Mutating an antibody Fv against a HicA family toxin

An aspartate on a strand, with arginines nearby, is the most distinctive residue of this site on the target, an addiction module toxin of the HicA family. All structures and binding changes here were computed, not observed.

Target: MRLPRDVNGEEAVRALLRLGFSDLRQTGSHRIMRKEGRTVVVPMHRPIKPGTLKGLIEQSGVSLDDFLREL

Starting Fv: VH: EVQLVQSGAEVKKPGASVKVSCKASGYTFTDHRTHWVRQAPGQGLEWIGGISPKYDSIIYRRKFQGRVTMTADTSTSTVYMELSSLRSEDTAVYYCARFYDNALDYWGQGTLVTVSS VL: DVQVTQSPSSLSASVGDRVTITCRSSQSVLEIVGKTLLSWYLHKPGKAPQLLIYEASNRASGVPDRFSGSGSGTDFTLTISSLQPEDFATYYCMQDGGEDVTFGQGTKVEIK

Folding the sequences together gives this model.
Amino acid sequence: MRLPRDVNGEEAVRALLRLGFSDLRQTGSHRIMRKEGRTVVVPMHRPIKPGTLKGLIEQSGVSLDDFLREL
Amino acid sequence: EVQLVQSGAEVKKPGASVKVSCKASGYTFTDHRTHWVRQAPGQGLEWIGGISPKYDSIIYRRKFQGRVTMTADTSTSTVYMELSSLRSEDTAVYYCARFYDNALDYWGQGTLVTVSS
Amino acid sequence: DVQVTQSPSSLSASVGDRVTITCRSSQSVLEIVGKTLLSWYLHKPGKAPQLLIYEASNRASGVPDRFSGSGSGTDFTLTISSLQPEDFATYYCMQDGGEDVTFGQGTKVEIK
Repeated sequence: MRLPRDVNGEEAVRALLRLGFSDLRQTGSHRIMRKEGRTVVVPMHRPIKPGTLKGLIEQSGVSLDDFLREL
Repeated sequence: EVQLVQSGAEVKKPGASVKVSCKASGYTFTDHRTHWVRQAPGQGLEWIGGISPKYDSIIYRRKFQGRVTMTADTSTSTVYMELSSLRSEDTAVYYCARFYDNALDYWGQGTLVTVSS
Repeated sequence: DVQVTQSPSSLSASVGDRVTITCRSSQSVLEIVGKTLLSWYLHKPGKAPQLLIYEASNRASGVPDRFSGSGSGTDFTLTISSLQPEDFATYYCMQDGGEDVTFGQGTKVEIK
């Protein structure tokens, strides 16, 4: 699966919410999400750079397929 | 200028429910979580839960799961906390507080809820 | 659940005294983006709690510099370098684990 190039921060937050993450706070231009000991830092950019998106999906412990399914 | 103004004191019987409101002003309501904290007579502060108004993302303390409901109305910048199946042990002052800078920086004035037969 | 224990539970002190209150968490306090999620509050009867220290060691706006916070991991300290008449209150630490927020049981500072 290839990383999409036009996912914005809002879409990533909503995908993580559907995957059971909680929205804890916004710090600067980043949203902090957490589930069961995993913390994900989401930049609220439009769009998120692809390398950064890959990194946050890895932080989440969620498969790329599961993340993309919830976009 | 940041203000959190809570609804007035309530007297309830055991088994009833109470709904406390917390109206925010002086800041962008949706940018911040609102937490609820209570203090029973002679006791310390006890966290109940918190809500992110933007995403309606809610975390309840496990102890209150099933008895507490938090909602937010972004059109009025108001958070609500409803506690059901009240017991005498739920007698407390209930506070709402804004979460900012990893802390609770502004607090409402408190709402006394008295549960008595 | 994370348990938080303050020490002492109460103390008596005179104006001008140095006061030290400790806070111990049963688990290492959460760090997010290099910030430790431990805060300190002052609470007087009939008033709302007041934030003193956030992120373990940062004074909140308007808080006098006689208040300081320190610590990391599981052990944290609030220090009042020279106690003033307005400082007689109950003090609470709070750990924020994101999904588990816990206050210490409180430390009552009374005038001697």

Numbering is sequential along each chain. Antibody residues carry VH or VL, and unprefixed ones are the target's. Each candidate was made from, and compared with, the best design so far, called the parent.

The first candidate combined VH Y55P and VL G97S. The tyrosine, in CDR-H2, hydrogen-bonded to E10 and lay against E10, V13, R14, L17, D23 and R31, while the CDR-L3 glycine grazed R34. The pair ranked lower, and the model could not place it reliably. Losing the broad aromatic contact was a plausible cause, though neither mutation was tested alone.

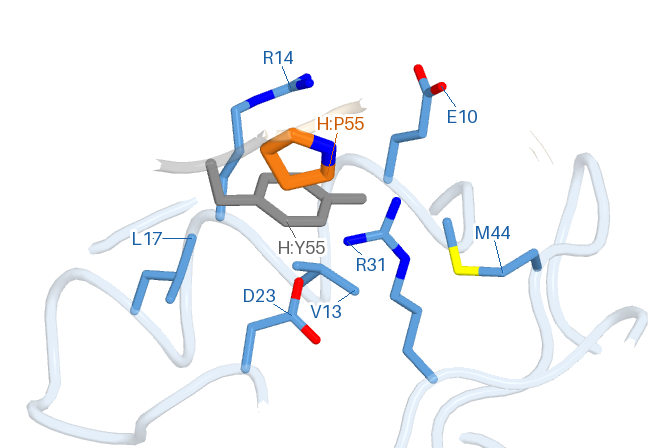
VH Y55P beside E10, V13, R14 and L17, with the old side chain gray, the new one orange and target residues blue. Dashes in these pictures mark polar contacts in a single prediction; the text goes by what most predictions agree on, which may be fewer bonds.

Next came VH D31E with VH K54P. The CDR-H1 aspartate only brushed R31; the CDR-H2 lysine formed a salt bridge with E10 but sat near the similarly charged R31. This candidate underperformed in silico. No dependable pose emerged. Proline removes the charge and restricts the backbone, which may have mattered, but the two effects could not be separated.

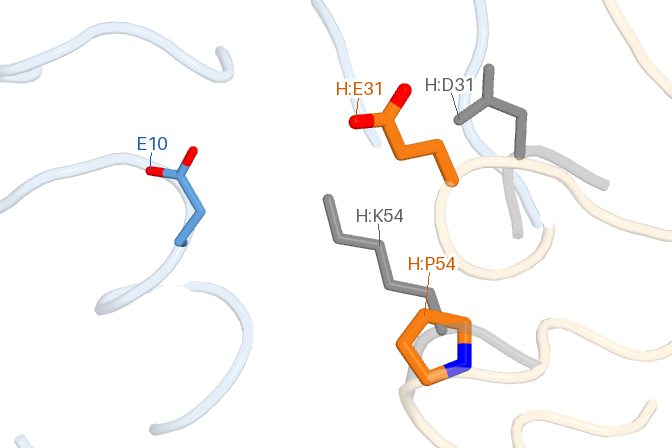
VH K54P and VH D31E, shown with E10.

VH Y55D changed only the tyrosine that covered the target helix. By the model, it was less likely to bind. Its contacts remained uncertain, but a short aspartate would probably leave V13 and L17 uncovered and bring negative charge near E10.

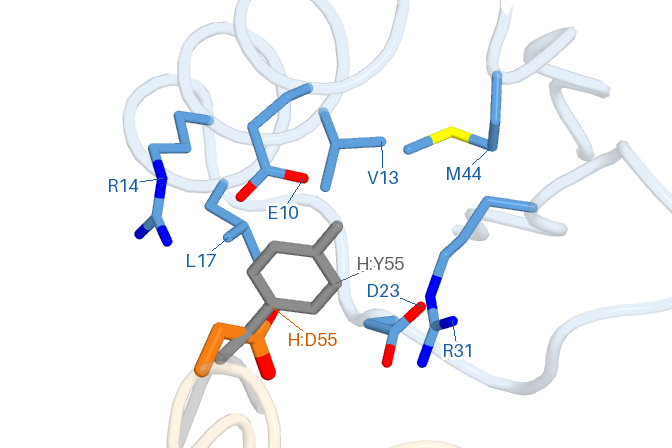
VH Y55D laid onto the parent's pose, near E10, V13, R14 and L17.

In CDR-L1, VL V33W replaced a valine in light contact with the target's I32 and V41. The mutation was predicted to be damaging. The model settled on no clear arrangement, so it is only an inference that the rigid indole was too bulky here.

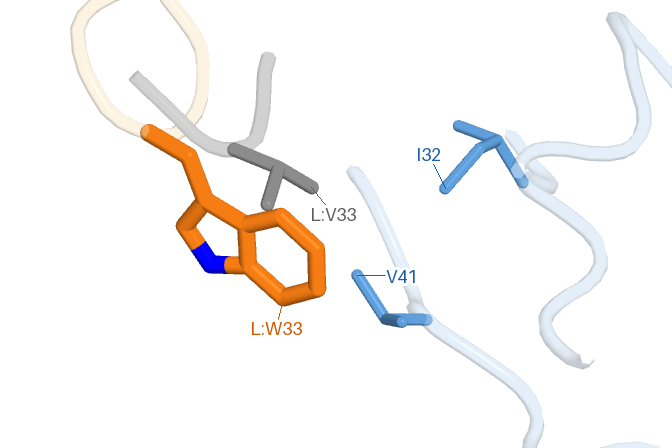
VL V33W overlaid on the parent's pose, with target I32 and V41.

Another candidate paired VH S57L with VL D96H. The CDR-H2 serine hydrogen-bonded to the D23 backbone, whereas the CDR-L3 aspartate had no consistent partner. It ranked below the parent and gave no trustworthy pose. A leucine side chain cannot make the serine's bond, although removing an acid facing an arginine-rich site could also have contributed.

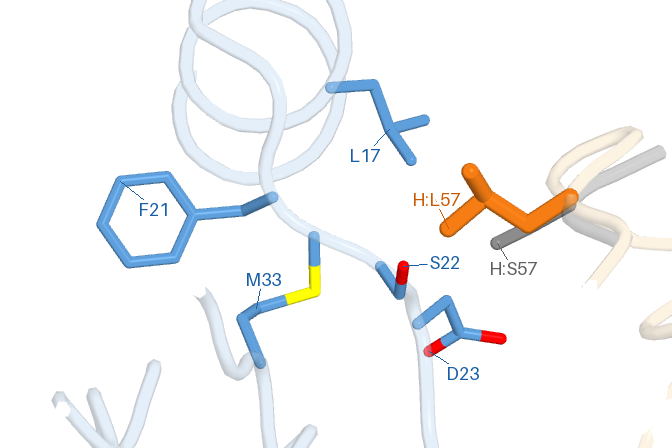
VH S57L placed on the parent's pose, beside L17, F21, S22 and D23.

VH Y55R put a long, positive side chain where the ring had met E10 and its helical neighbors. Binding was predicted to be weaker, and the new contacts could not be established. Since both charges had now fared poorly, this position probably depended more on aromatic packing than on charge pairing.

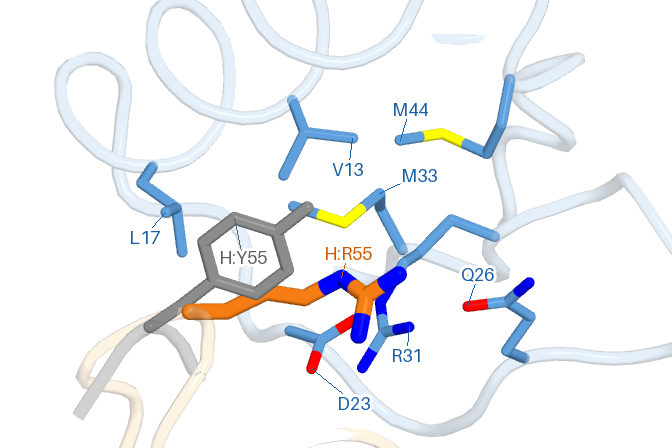
VH Y55R superimposed on the parent's pose, with V13, L17, D23 and R31.

VL L30E exchanged a CDR-L1 leucine that rested against R34. It ranked higher and became the parent. The glutamate formed a salt bridge with R34, plausibly a better match for arginine than nonpolar contact alone. Elsewhere, VH R33 gained a salt bridge with D23 and a hydrogen bond to the L24 backbone, and VH I59 met L24. VH N102 stopped packing against R25, and VL E99 lost its bond to the E36 backbone.

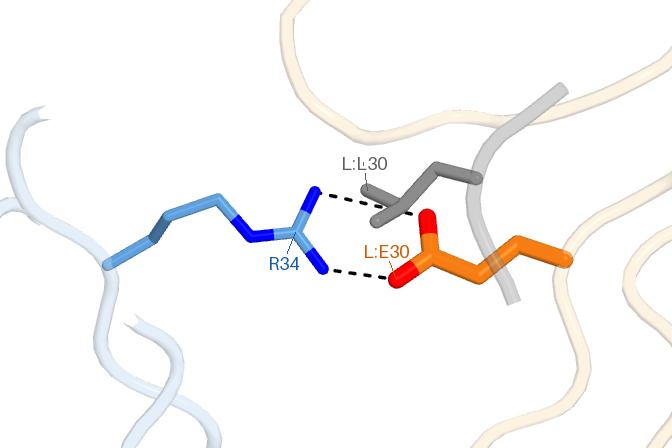
VL L30E next to R34.

On that background, VH K54R was combined with VL V33L. The lysine had paired with E10, and the valine had skimmed the target's H30, I32 and V41. The combination outperformed the parent in silico, and both mutations were carried forward. The leucine packed against T27, H30 and V41. The arginine lacked the E10 bridge and lay near R31, while the VH R33 bridge to D23 and the VH I59 contact with L24 disappeared. Leucine may have filled a space that tryptophan could not fit, but neither mutation was isolated, so the credit remained unassigned.

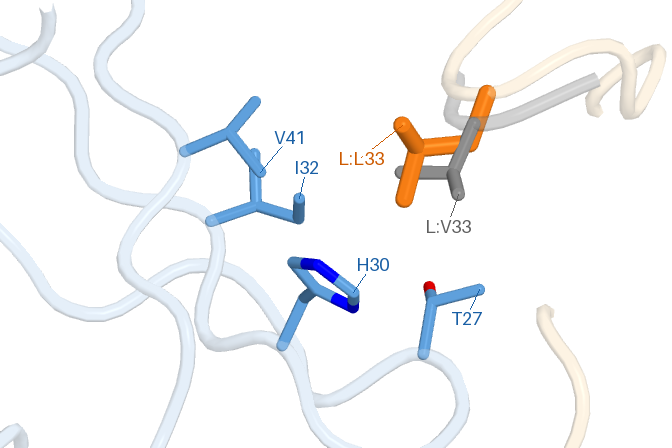
VL V33L among target T27, H30, I32 and V41.

VH S57Y altered the serine that touched D23 and bonded to its backbone. This candidate was far less likely to bind, by the model, which found no convincing pose. Tyrosine keeps a hydroxyl but holds it much farther out. Together with the earlier leucine candidate, this suggested room for only a small side chain.

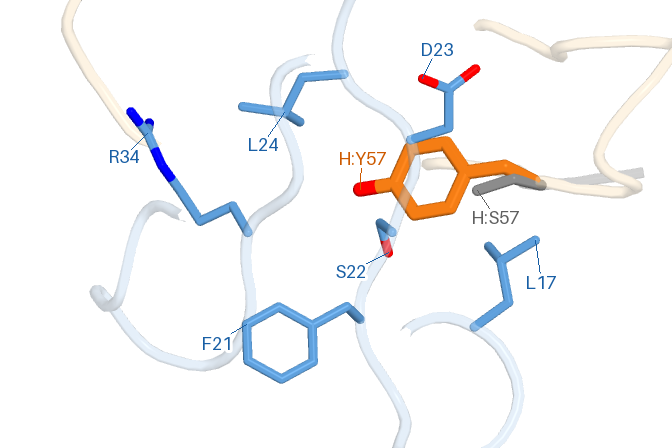
VH S57Y laid onto the parent's pose, near F21, S22, D23 and L24.

VH S52R replaced another CDR-H2 serine hydrogen-bonded to D23. It ranked far lower and could not be positioned with confidence. Although arginine complements aspartate in charge, it probably overfilled this close contact and brought positive charge toward R25 and R31.

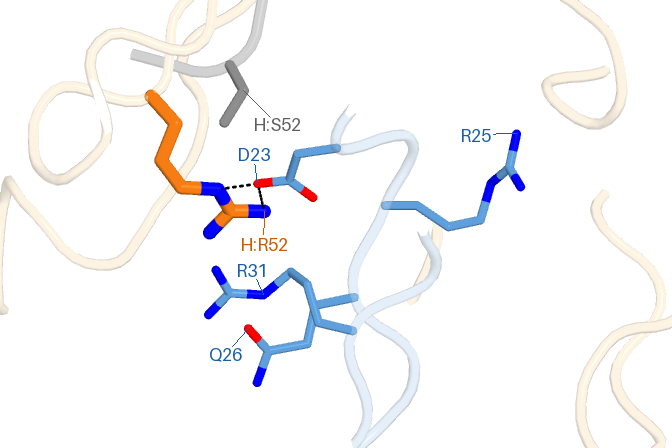
VH S52R with D23, R25, Q26 and R31.

VH Y55F removed just the hydroxyl that bonded to E10. The candidate was predicted to bind more weakly. The ring kept the same packing partners, VH R54 gained a salt bridge with E10, and VH I59 regained L24. Those gains apparently did not compensate for the missing hydrogen bond, implying that the hydroxyl mattered as well as the ring.

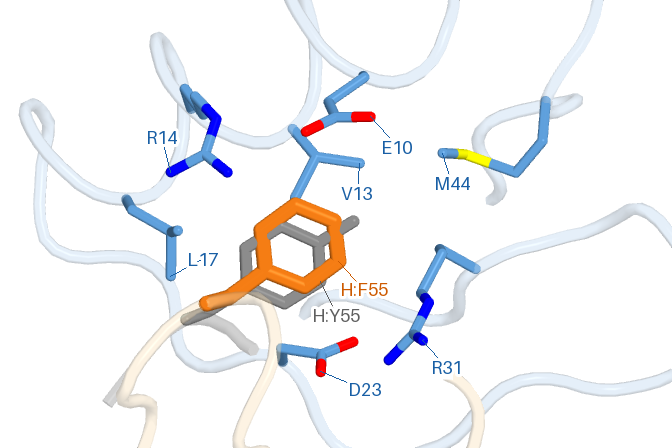
VH Y55F against E10, V13, R14 and L17.

In CDR-H3, VH F99W enlarged a ring that leaned on R25. It underperformed the parent in silico. Tryptophan still contacted R25, the VH R33 bridge to D23 returned and VH I59 reached L24, but VH N102 lost its hydrogen bond to R25. The larger ring may have disturbed the polar contacts around that arginine.

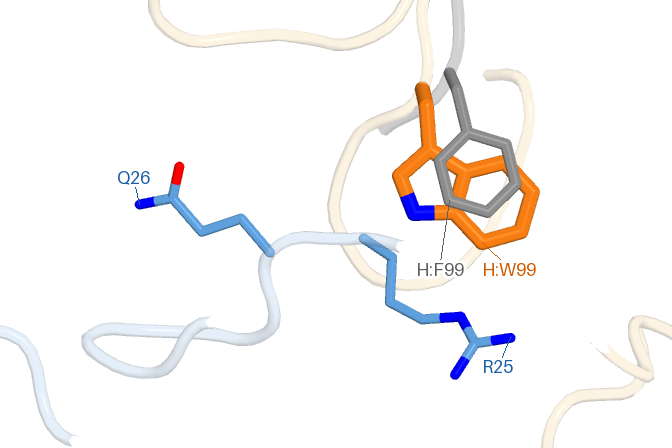
VH F99W beside R25 and Q26.

VH R33Q was then tried with the reversion VL E30L. The CDR-H1 arginine had bonded to the backbone of D23 and L24, and the glutamate had paired with R34. Together the mutations were predicted to be severely damaging, with no reliable pose. The reversion undid an earlier gain, and glutamine may have been too short to reach the strand, though its share was unclear.

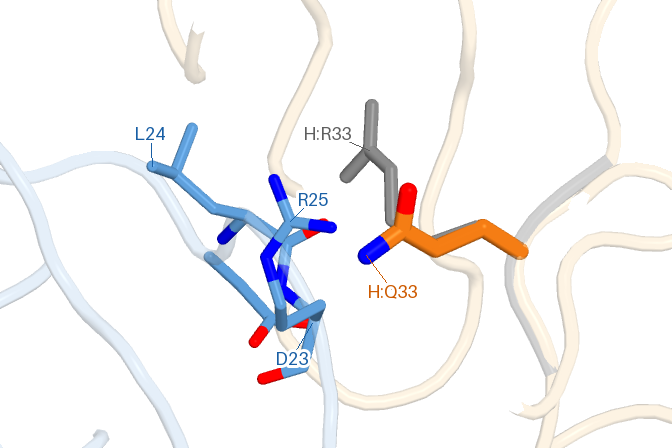
VH R33Q overlaid on the parent's pose, with D23, L24 and R25.

VH R33A truncated the same backbone-binding arginine while keeping VL E30. It ranked far below the parent. Alanine touched L24 without hydrogen bonding, and the pose shifted. VH I59 moved from S22 to L24, VH N102 lost its bond to R25, and VL L33 left T27, while VL E30 bonded to T39 and VL D96 met R25. The arginine therefore seemed to hold the Fv in register along the strand.

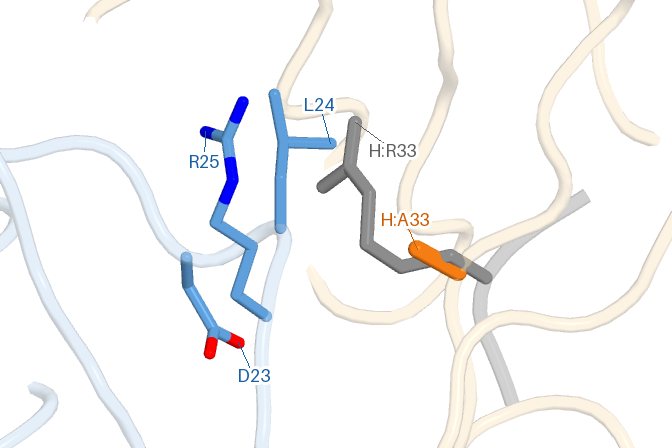
VH R33A alongside D23, L24 and R25.

VL V101Y changed a CDR-L3 valine that had no persistent contact with the target. It was predicted to be advantageous and was kept. The tyrosine hydrogen-bonded to R25, probably helping by reaching a partner that valine could not. VL L33 also packed against target I32 and VL E99 against R34, although VH R33 lost its bond to the L24 backbone.

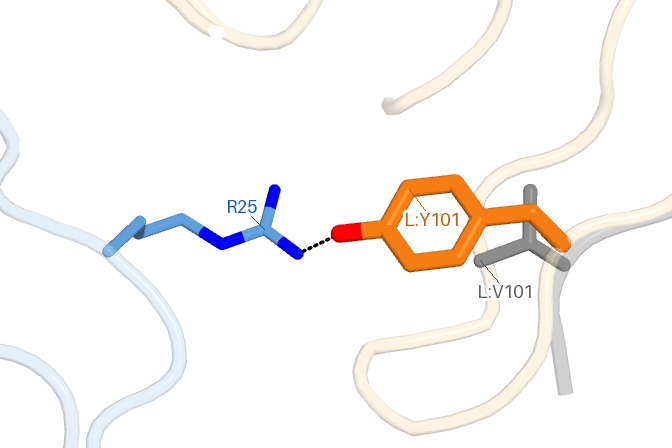
VL V101Y next to R25.

That candidate was the best overall, carrying VH K54R, VL L30E, VL V33L and VL V101Y. It ranked far higher than the starting Fv, with moderate confidence in its modelled interface.

Final Fv: VH: EVQLVQSGAEVKKPGASVKVSCKASGYTFTDHRTHWVRQAPGQGLEWIGGISPRYDSIIYRRKFQGRVTMTADTSTSTVYMELSSLRSEDTAVYYCARFYDNALDYWGQGTLVTVSS VL: DVQVTQSPSSLSASVGDRVTITCRSSQSVEEILGKTLLSWYLHKPGKAPQLLIYEASNRASGVPDRFSGSGSGTDFTLTISSLQPEDFATYYCMQDGGEDYTFGQGTKVEIK

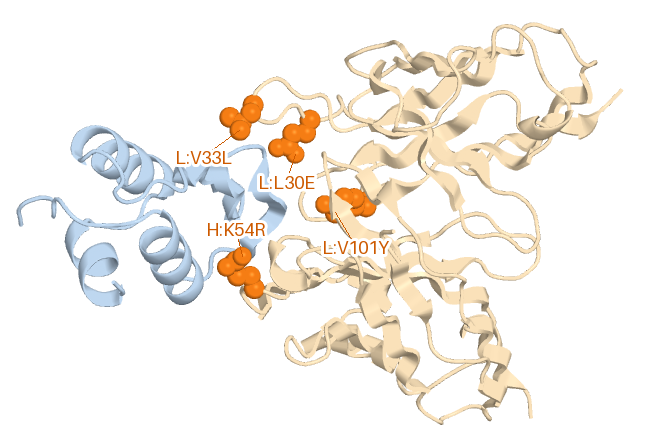
The whole final complex, with the target pale blue, the binder pale orange and side chains that differ from the start as orange spheres.

For this target, the predictions favored a VH that gripped the strand around D23, using arginine at VH 33 and small, hydrogen-bonding serines at VH 52 and VH 57. The neighboring helix was best served by tyrosine at VH 55, with its ring for packing and its hydroxyl for E10.

They also favored acidic and polar partners for the target's arginines. Glutamate at VL 30 paired with R34, which also bonded to the VL G97 backbone. R25 lay against VH F99, hydrogen-bonded to VH N102 and VL Y101, and formed a salt bridge with VL D96. Leucine at VL 33 appeared to suit the target's T27, H30 and I32 patch, though it was only tested with VH K54R. The changes to avoid, by the model, were shortening VH R33, enlarging those serines, replacing VH Y55, and putting tryptophan at VL 33 or VH 99. Proline at VH 54 or VH 55 also looked unfavorable, but appeared only in paired mutations.